# Mutating a nanobody against a bL12 family ribosomal protein

The target is a bL12 family ribosomal protein from Candidatus Hodgkinia cicadicola.

Target sequence: MIIGLRVTELMELIKLLELTWNTDTKVQTDQNHHVDLVNNKRYNVRLISIGKNKINVIKEIKNLLNIGLKESKDFIEVLPKMIKEQIERHEADTIKKKFELLDATIEIL

Starting nanobody sequence: DVQLQESGGGLVQAGGSLRLSCAASGSLSSMNEVGWWRQAPGKEREFVARIRDGGDTGLADSVKGRFTISIDSAENTLALQMNRLKPEDTAVYYCFAARGGAYWGQGTQVTVSS

A model of the two together, with the target as the first chain:
Amino acid sequence: MIIGLRVTELMELIKLLELTWNTDTKVQTDQNHHVDLVNNKRYNVRLISIGKNKINVIKEIKNLLNIGLKESKDFIEVLPKMIKEQIERHEADTIKKKFELLDATIEIL
Amino acid sequence: DVQLQESGGGLVQAGGSLRLSCAASGSLSSMNEVGWWRQAPGKEREFVARIRDGGDTGLADSVKGRFTISIDSAENTLALQMNRLKPEDTAVYYCFAARGGAYWGQGTQVTVSS
Repeated sequence: MIIGLRVTELMELIKLLELTWNTDTKVQTDQNHHVDLVNNKRYNVRLISIGKNKINVIKEIKNLLNIGLKESKDFIEVLPKMIKEQIERHEADTIKKKFELLDATIEIL
Repeated sequence: DVQLQESGGGLVQAGGSLRLSCAASGSLSSMNEVGWWRQAPGKEREFVARIRDGGDTGLADSVKGRFTISIDSAENTLALQMNRLKPEDTAVYYCFAARGGAYWGQGTQVTVSS
């Protein structure tokens, strides 16, 4: 018997799933005309997991966020966590590639 | 794609215990991280506990000494044993797993009455 799940709780779960899974819309039209006029899209970058290269991920976090070593070690203790917000696509892709080379998992939102 | 399903939530008196379980469609032992998060009404989702590859276990300060996280490899389930529950522990609890992406369960309600 499946009862007790309110519509609002279901809608919140759906929103969480959409945020977690919504990386790209599969249908996109690359209209080069007026791209500058609508090129205000900014991206957020979330670190999901550090993988097996903990020390190197800590180093990359330290460099990326320009914070101390202790703060970097503390940062990765609780994930997932946003590491950059409101940045351009190219920068987000670069960050994702760097961390994925270290076996970490990155999500661009 | 990993599907996660929580169970074991419910209503319990303060000072009581509950054990949450999360069944996974893929091997939990192969994940880079598995864990539990919770969200109280009107609050942001917050970290509760995790296990990383290699057995590295972490718990939020607010639950240390009261909660225990474990993996049952034979059943492929992630468990959260919650003891000495307080009304502040009332929340929807979500199972989480990561490898190549983030996977979340549907959530299970835990309500601790005074």

Every structure and effect on binding described here is a computed prediction, not a measurement.

## 1. R50I+R99W

The binder's Arg50, in CDR2, forms a salt bridge with target Glu77 and a hydrogen bond to its backbone, while Arg99, in CDR3, has no steady contact. The R50I+R99W mutant looks like a far worse binder than the starting design in the prediction. It finds no reliable placement on the target. Isoleucine cannot make either bond to Glu77, a plausible cause, though the tryptophan may contribute.

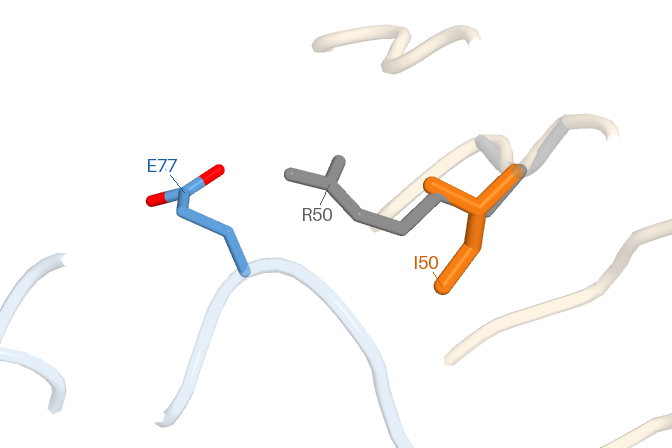
R50I overlaid on the earlier pose, with the old side chain in gray, the new one in orange and target Glu77 in blue. Throughout, dashed lines are the polar contacts of just the one model drawn; only those that persist from model to model count as bonds in the text.

## 2. R52M+F96W

The binder's Arg52 (CDR2) rests against target Ile50 and hydrogen-bonds to the backbone of Ile76; its Phe96 (CDR3) contacts target Ile48 and Pro80. With R52M+F96W, the nanobody is expected to bind far more poorly than the starting design. Its position becomes uncertain, and either mutation could be responsible.

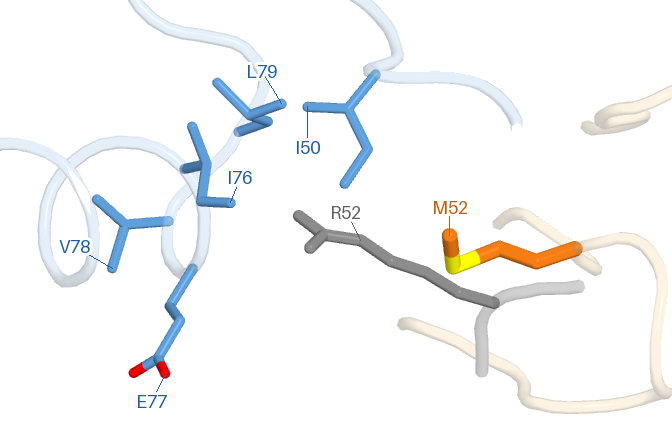
R52M beside target Ile50 and Ile76 through Leu79.

## 3. D53G+A102G

The binder's Asp53 (CDR2) forms a salt bridge with target Lys52, and its Ala102 (CDR3) leans on target Ile48. Per the model, D53G+A102G probably enhances recognition of the target, and both mutations are carried forward. Gly53 has no steady partner and Gly102 only grazes Ile48, so the contacts do not explain the gain. Glycine may let one or both loops settle more comfortably.

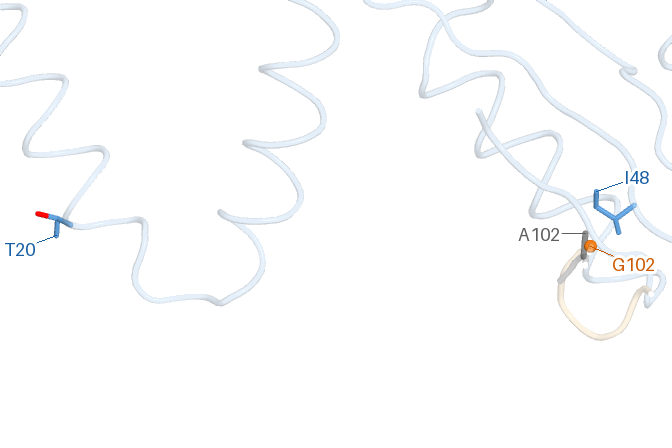
A102G with target Thr20 and Ile48.

## 4. F96Y

Binder Phe96, which now lies against target Pro80, becomes tyrosine. The F96Y mutant is predicted to bind far worse than the best design so far. No dependable binding mode emerges. Tyrosine adds only a hydroxyl, which suggests that this nonpolar patch has no place for a buried polar group.

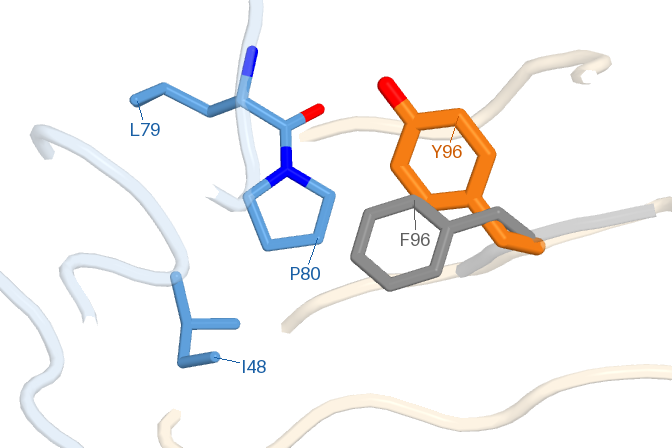
F96Y overlaid on the earlier pose, near target Ile48, Leu79 and Pro80.

## 5. R50L+G100N

The binder's Arg50 holds target Glu77, and its Gly100 (CDR3) brushes target Thr105. R50L+G100N gives what is expected to be a far poorer binder than the best design so far. The model cannot place it with confidence. Leucine, like isoleucine, offers the glutamate no complementary charge, although the asparagine may also matter.

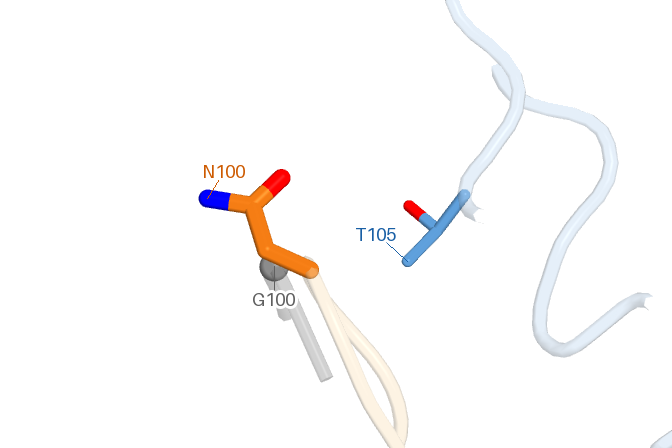
G100N overlaid on the earlier pose, next to target Thr105.

## 6. D56Q+F96Y

The binder's Asp56 (CDR2) sits near the similarly negative target Glu77, and its Phe96 meets target Pro80. Per the model, D56Q+F96Y probably impairs recognition severely. The complex is again poorly defined. F96Y does this alone, so removing the charge at position 56 apparently cannot compensate.

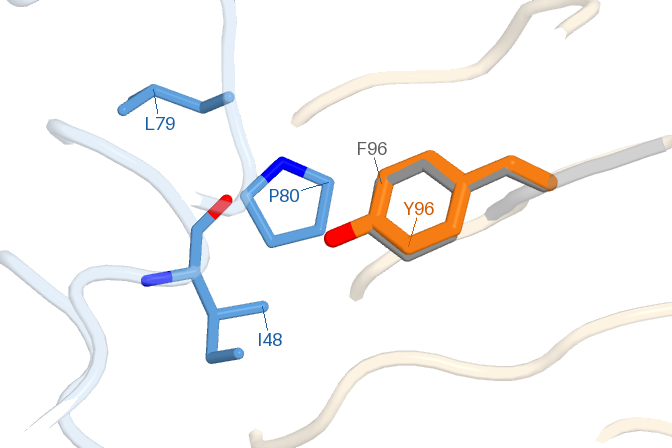
F96Y superimposed on the earlier pose, with target Ile48, Leu79 and Pro80.

## 7. S29L+N32D

In the binder's CDR1, Ser29 has no steady contact and Asn32 hydrogen-bonds to target Ser49. As modelled, the S29L+N32D mutant looks like neither a better nor a worse binder than the best design so far, and it is not kept. Leu29 finds no lasting partner, while Asp32 only skims target Ser49 and Thr105. Losing the hydrogen bond seems to cost little here.

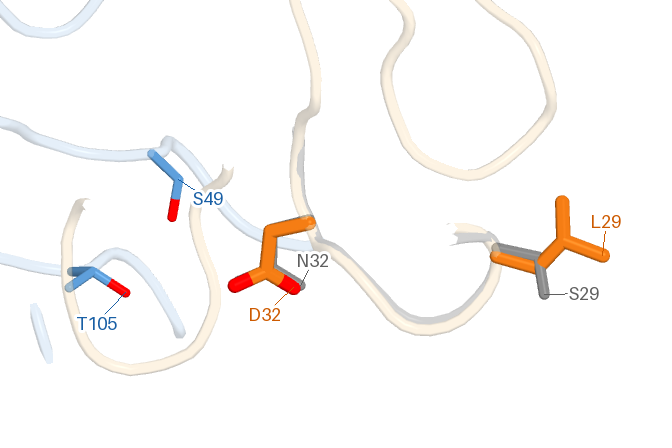
N32D and S29L with target Ser49 and Thr105.

## 8. R52F+F96V

The binder's Arg52 bonds to the backbone of target Ile76, and its Phe96 rests on target Pro80. With R52F+F96V, predicted binding is far poorer than for the best design so far. No convincing arrangement appears. Phenylalanine's side chain cannot donate that hydrogen bond, and valine may be too short to reach the proline; either could explain the drop.

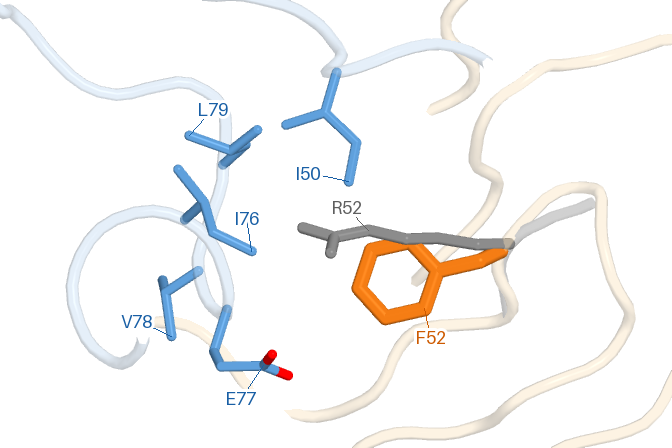
R52F overlaid on the earlier pose, among target Ile50 and Ile76 through Leu79.

## 9. R50K

Binder Arg50, which engages both the side chain and backbone of target Glu77, becomes lysine. Per the model, R50K probably impairs recognition greatly. The nanobody loses its well-defined position despite keeping the positive charge. This lone mutation suggests that the site needs arginine's broad guanidinium group, which can donate hydrogen bonds to well-separated partners.

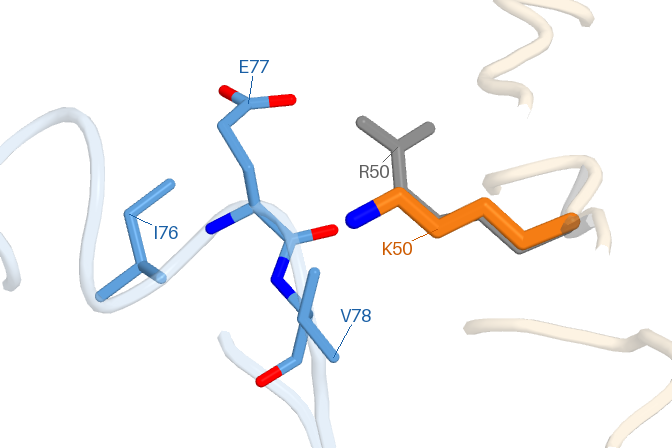
R50K overlaid on the earlier pose, facing target Ile76, Glu77 and Val78.

## 10. N32R+R50Y

The binder's Asn32 hydrogen-bonds to target Ser49, and its Arg50 pairs with target Glu77. The N32R+R50Y mutant is computed to be a far worse binder than the best design so far. Its placement is unreliable, as with the other replacements of Arg50, so little can be concluded about Arg32.

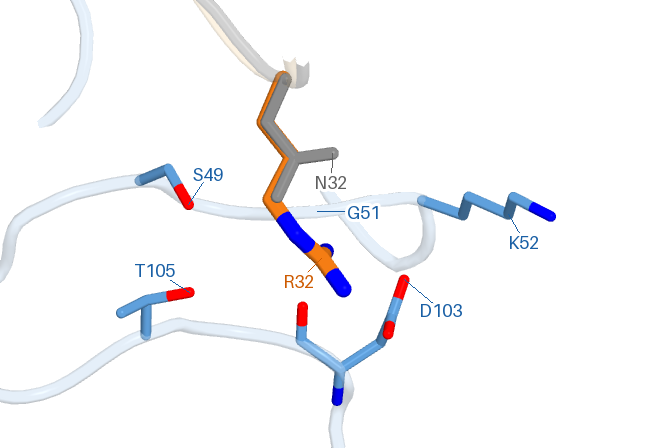
N32R overlaid on the earlier pose, near target Ser49, Gly51, Lys52, Asp103 and Thr105.

## 11. R52N+F96M

These mutations replace the binder's Arg52, bonded to the backbone of target Ile76, and its Phe96, set against target Pro80. R52N+F96M yields a far poorer predicted binder than the best design so far. No clear complex results. Asparagine may lack the necessary reach and methionine lacks a flat ring, but their effects cannot be separated.

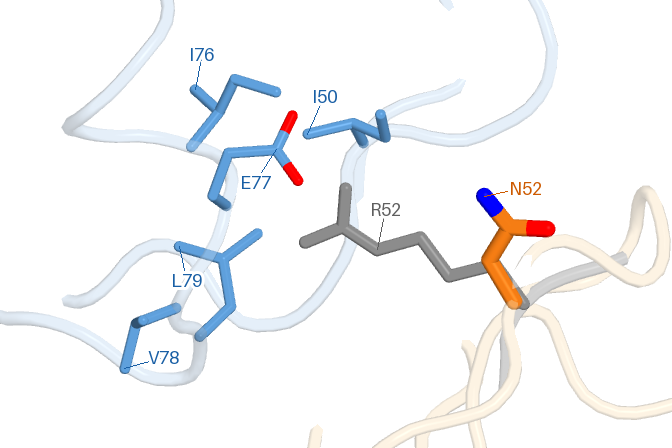
R52N overlaid on the earlier pose, with target Ile50 and Ile76 through Leu79.

## 12. G58L

Binder Gly58, in CDR2, has no side chain and no steady contact with the target. Per the model, G58L probably enhances recognition, and it joins D53G+A102G in the best design so far. Leu58 nestles against target Glu77, and binder Arg52 now presses on that residue too. The leucine plausibly fills empty space and shelters the Arg50 salt bridge from water.

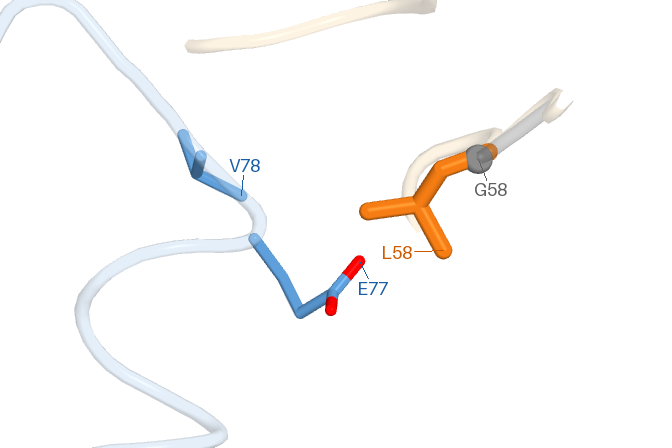
G58L beside target Glu77 and Val78.

## 13. R52H+G100K

The binder's Arg52 now contacts target Ile50 and Glu77 and bonds to the Ile76 backbone; its Gly100 grazes target Thr105. The R52H+G100K mutant looks, in the prediction, like a far worse binder than the best design so far. His52 scarcely reaches Ile76 and Glu77, while Lys100 gains a backbone hydrogen bond to Thr105. The lost arginine contacts probably outweigh that addition.

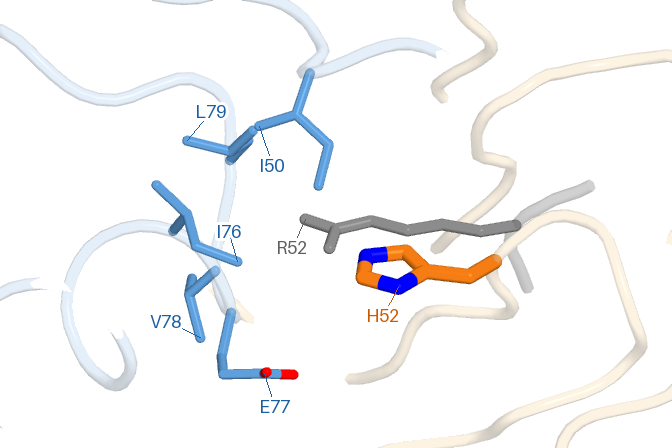
R52H with target Ile50 and Ile76 through Leu79.

## 14. D56F

Binder Asp56, whose negative charge lies close to target Glu77, becomes phenylalanine. With D56F, the nanobody is expected to bind more poorly than the best design so far. Phe56 makes no steady contact, and the contacts do not explain why removing an apparent repulsion hurts. Perhaps the aspartate helps organize CDR2 and its arginines.

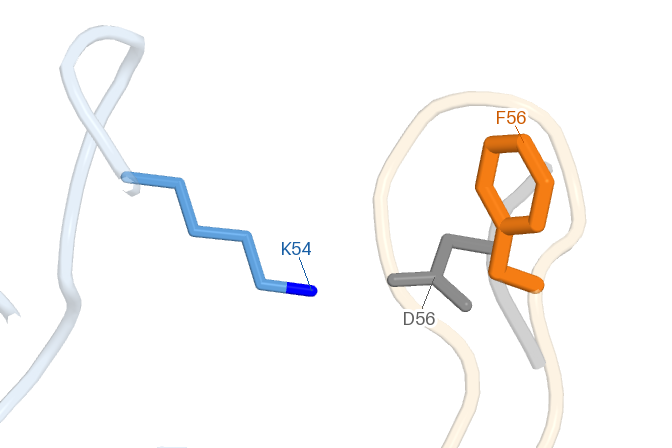
D56F with target Lys54.

## 15. N32D+G55R

The binder's Asn32 hydrogen-bonds to target Ser49, and its Gly55 (CDR2) has no steady partner. Per the model, N32D+G55R probably enhances recognition, so both mutations are carried forward. Asp32 keeps the hydrogen bond and fits closely against Ser49, Arg55 makes no lasting contact, and binder Arg52 stops pressing on target Glu77. The closer fit may help, but N32D brought no gain alongside S29L, so neither mutation can be credited alone.

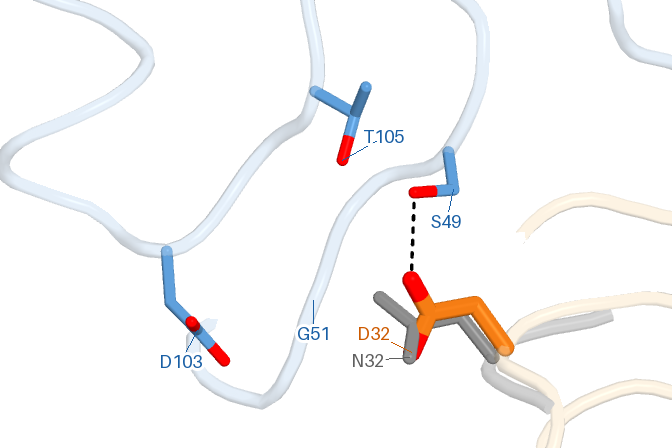
N32D among target Ser49, Gly51, Asp103 and Thr105.

## 16. L58I

Binder Leu58, lying against target Glu77, becomes its isomer isoleucine. The L58I mutant is predicted to be a worse binder than the best design so far. Ile58 still meets Glu77, and binder Arg52 even gains a salt bridge to it, so the contacts leave the loss unexplained. Branching closer to the backbone may fit this position less well.

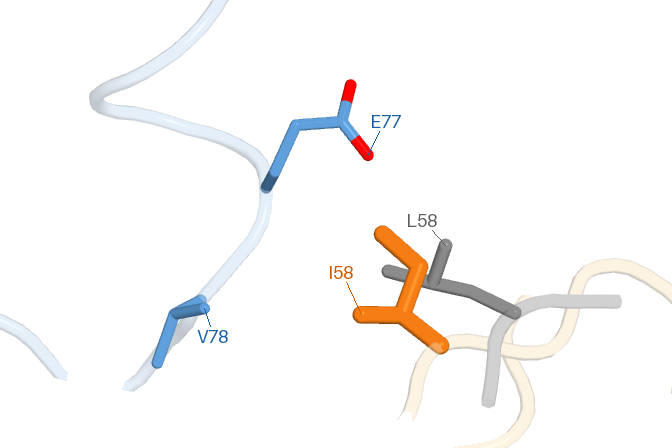
L58I beside target Glu77 and Val78.

## 17. F96W+G100V

The binder's Phe96 rests on target Pro80, and its Gly100 brushes target Thr105. F96W+G100V makes for poorer expected binding than the best design so far. Trp96 contacts target Ile48 as well as Pro80, and Val100 still only skims Thr105. A larger ring can evidently be accommodated in this model, but either new side chain might strain CDR3.

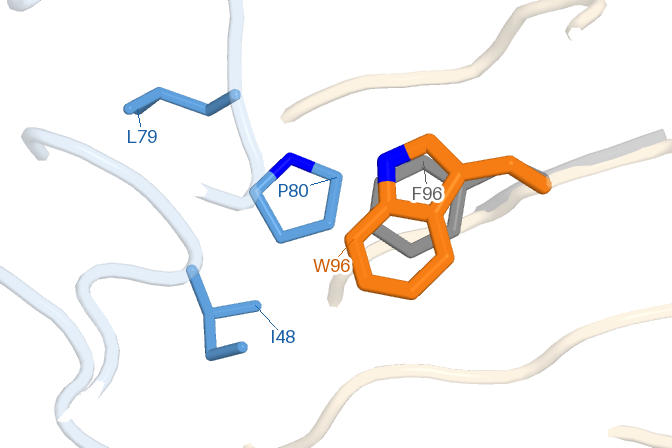
F96W with target Ile48, Leu79 and Pro80.

## 18. D32N+E33N

In CDR1, the binder's Asp32 sits against and bonds to target Ser49, while its Glu33 lightly touches target Ile48, Ser49 and Leu79. Per the model, D32N+E33N probably impairs recognition severely. Asn32 only grazes target Ser49 and Thr105, and Asn33 bonds to the Leu79 backbone. Binder Gly102 gains a backbone hydrogen bond to target Glu107, and binder Arg52 forms a salt bridge with target Glu77 but approaches the target's positive Lys54. That repulsion and the weakened Ser49 contact may outweigh the new bonds.

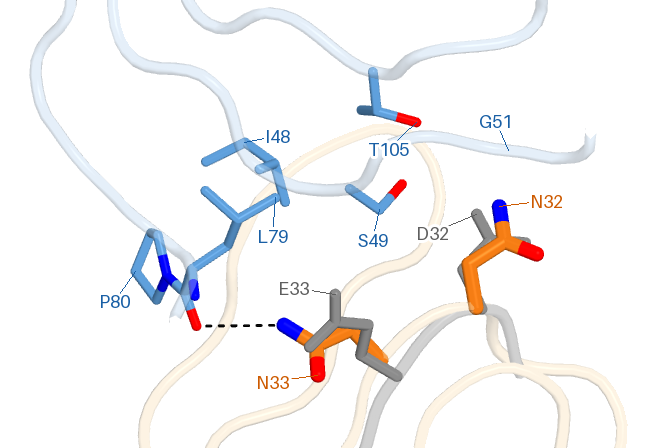
E33N and D32N with target Ile48, Ser49, Gly51, Leu79, Pro80 and Thr105.

## 19. A98L+G100S

In CDR3, the binder's Ala98 just reaches target Ile48 and Ser49, and its Gly100 skims target Thr105. As modelled, the A98L+G100S mutant looks like a far worse binder than the best design so far. It has no trustworthy placement. Leucine may be too bulky here, or the loop may need glycine's flexibility.

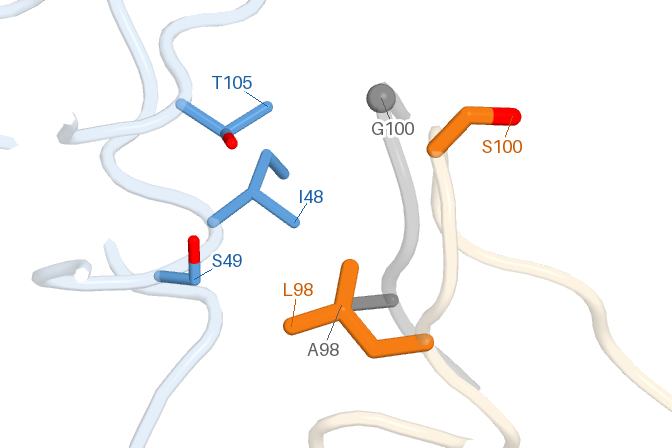
A98L and G100S near target Ile48, Ser49 and Thr105.

## The final design and what the target wants

The best design overall is mutant 15, which carries N32D+D53G+G55R+G58L+A102G. It is predicted to bind far better than the starting design, with a confidently modelled interface.

Final sequence: DVQLQESGGGLVQAGGSLRLSCAASGSLSSMDEVGWWRQAPGKEREFVARIRGGRDTLLADSVKGRFTISIDSAENTLALQMNRLKPEDTAVYYCFAARGGGYWGQGTQVTVSS

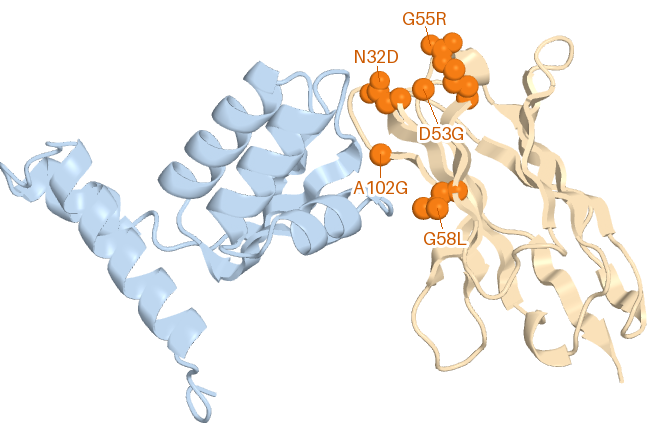
The whole final complex, with the target in pale blue, the binder in pale orange and the side chains that differ from the start as orange spheres.

The predictions favor a binder that grips target Ile76 and Glu77 with two arginines. Binder Arg50 engages the charge and backbone of Glu77, and even lysine does not substitute. Binder Arg52 reaches the Ile76 backbone and target Ile50, though its importance is inferred only from paired mutations. Beside Glu77, binder position 58 favors leucine over glycine or isoleucine.

The target's nonpolar Val78, Leu79 and Pro80 are covered by the binder's aromatic Phe96 and its framework Trp37, Phe47 and Trp104, the last three untested by mutation. Binder Asp32 supplies a small polar partner for target Ser49 and is favored together with Arg55, as are the glycines at 53 and 102 as a pair.

The predictions argue against replacing binder Arg50 or Arg52, adding a hydroxyl to Phe96, or putting phenylalanine at 56. More tentatively, they favor keeping Glu33 and leaving positions 98 and 100 small. An added contact is not enough by itself, since several mutants gain one and are still predicted to bind worse.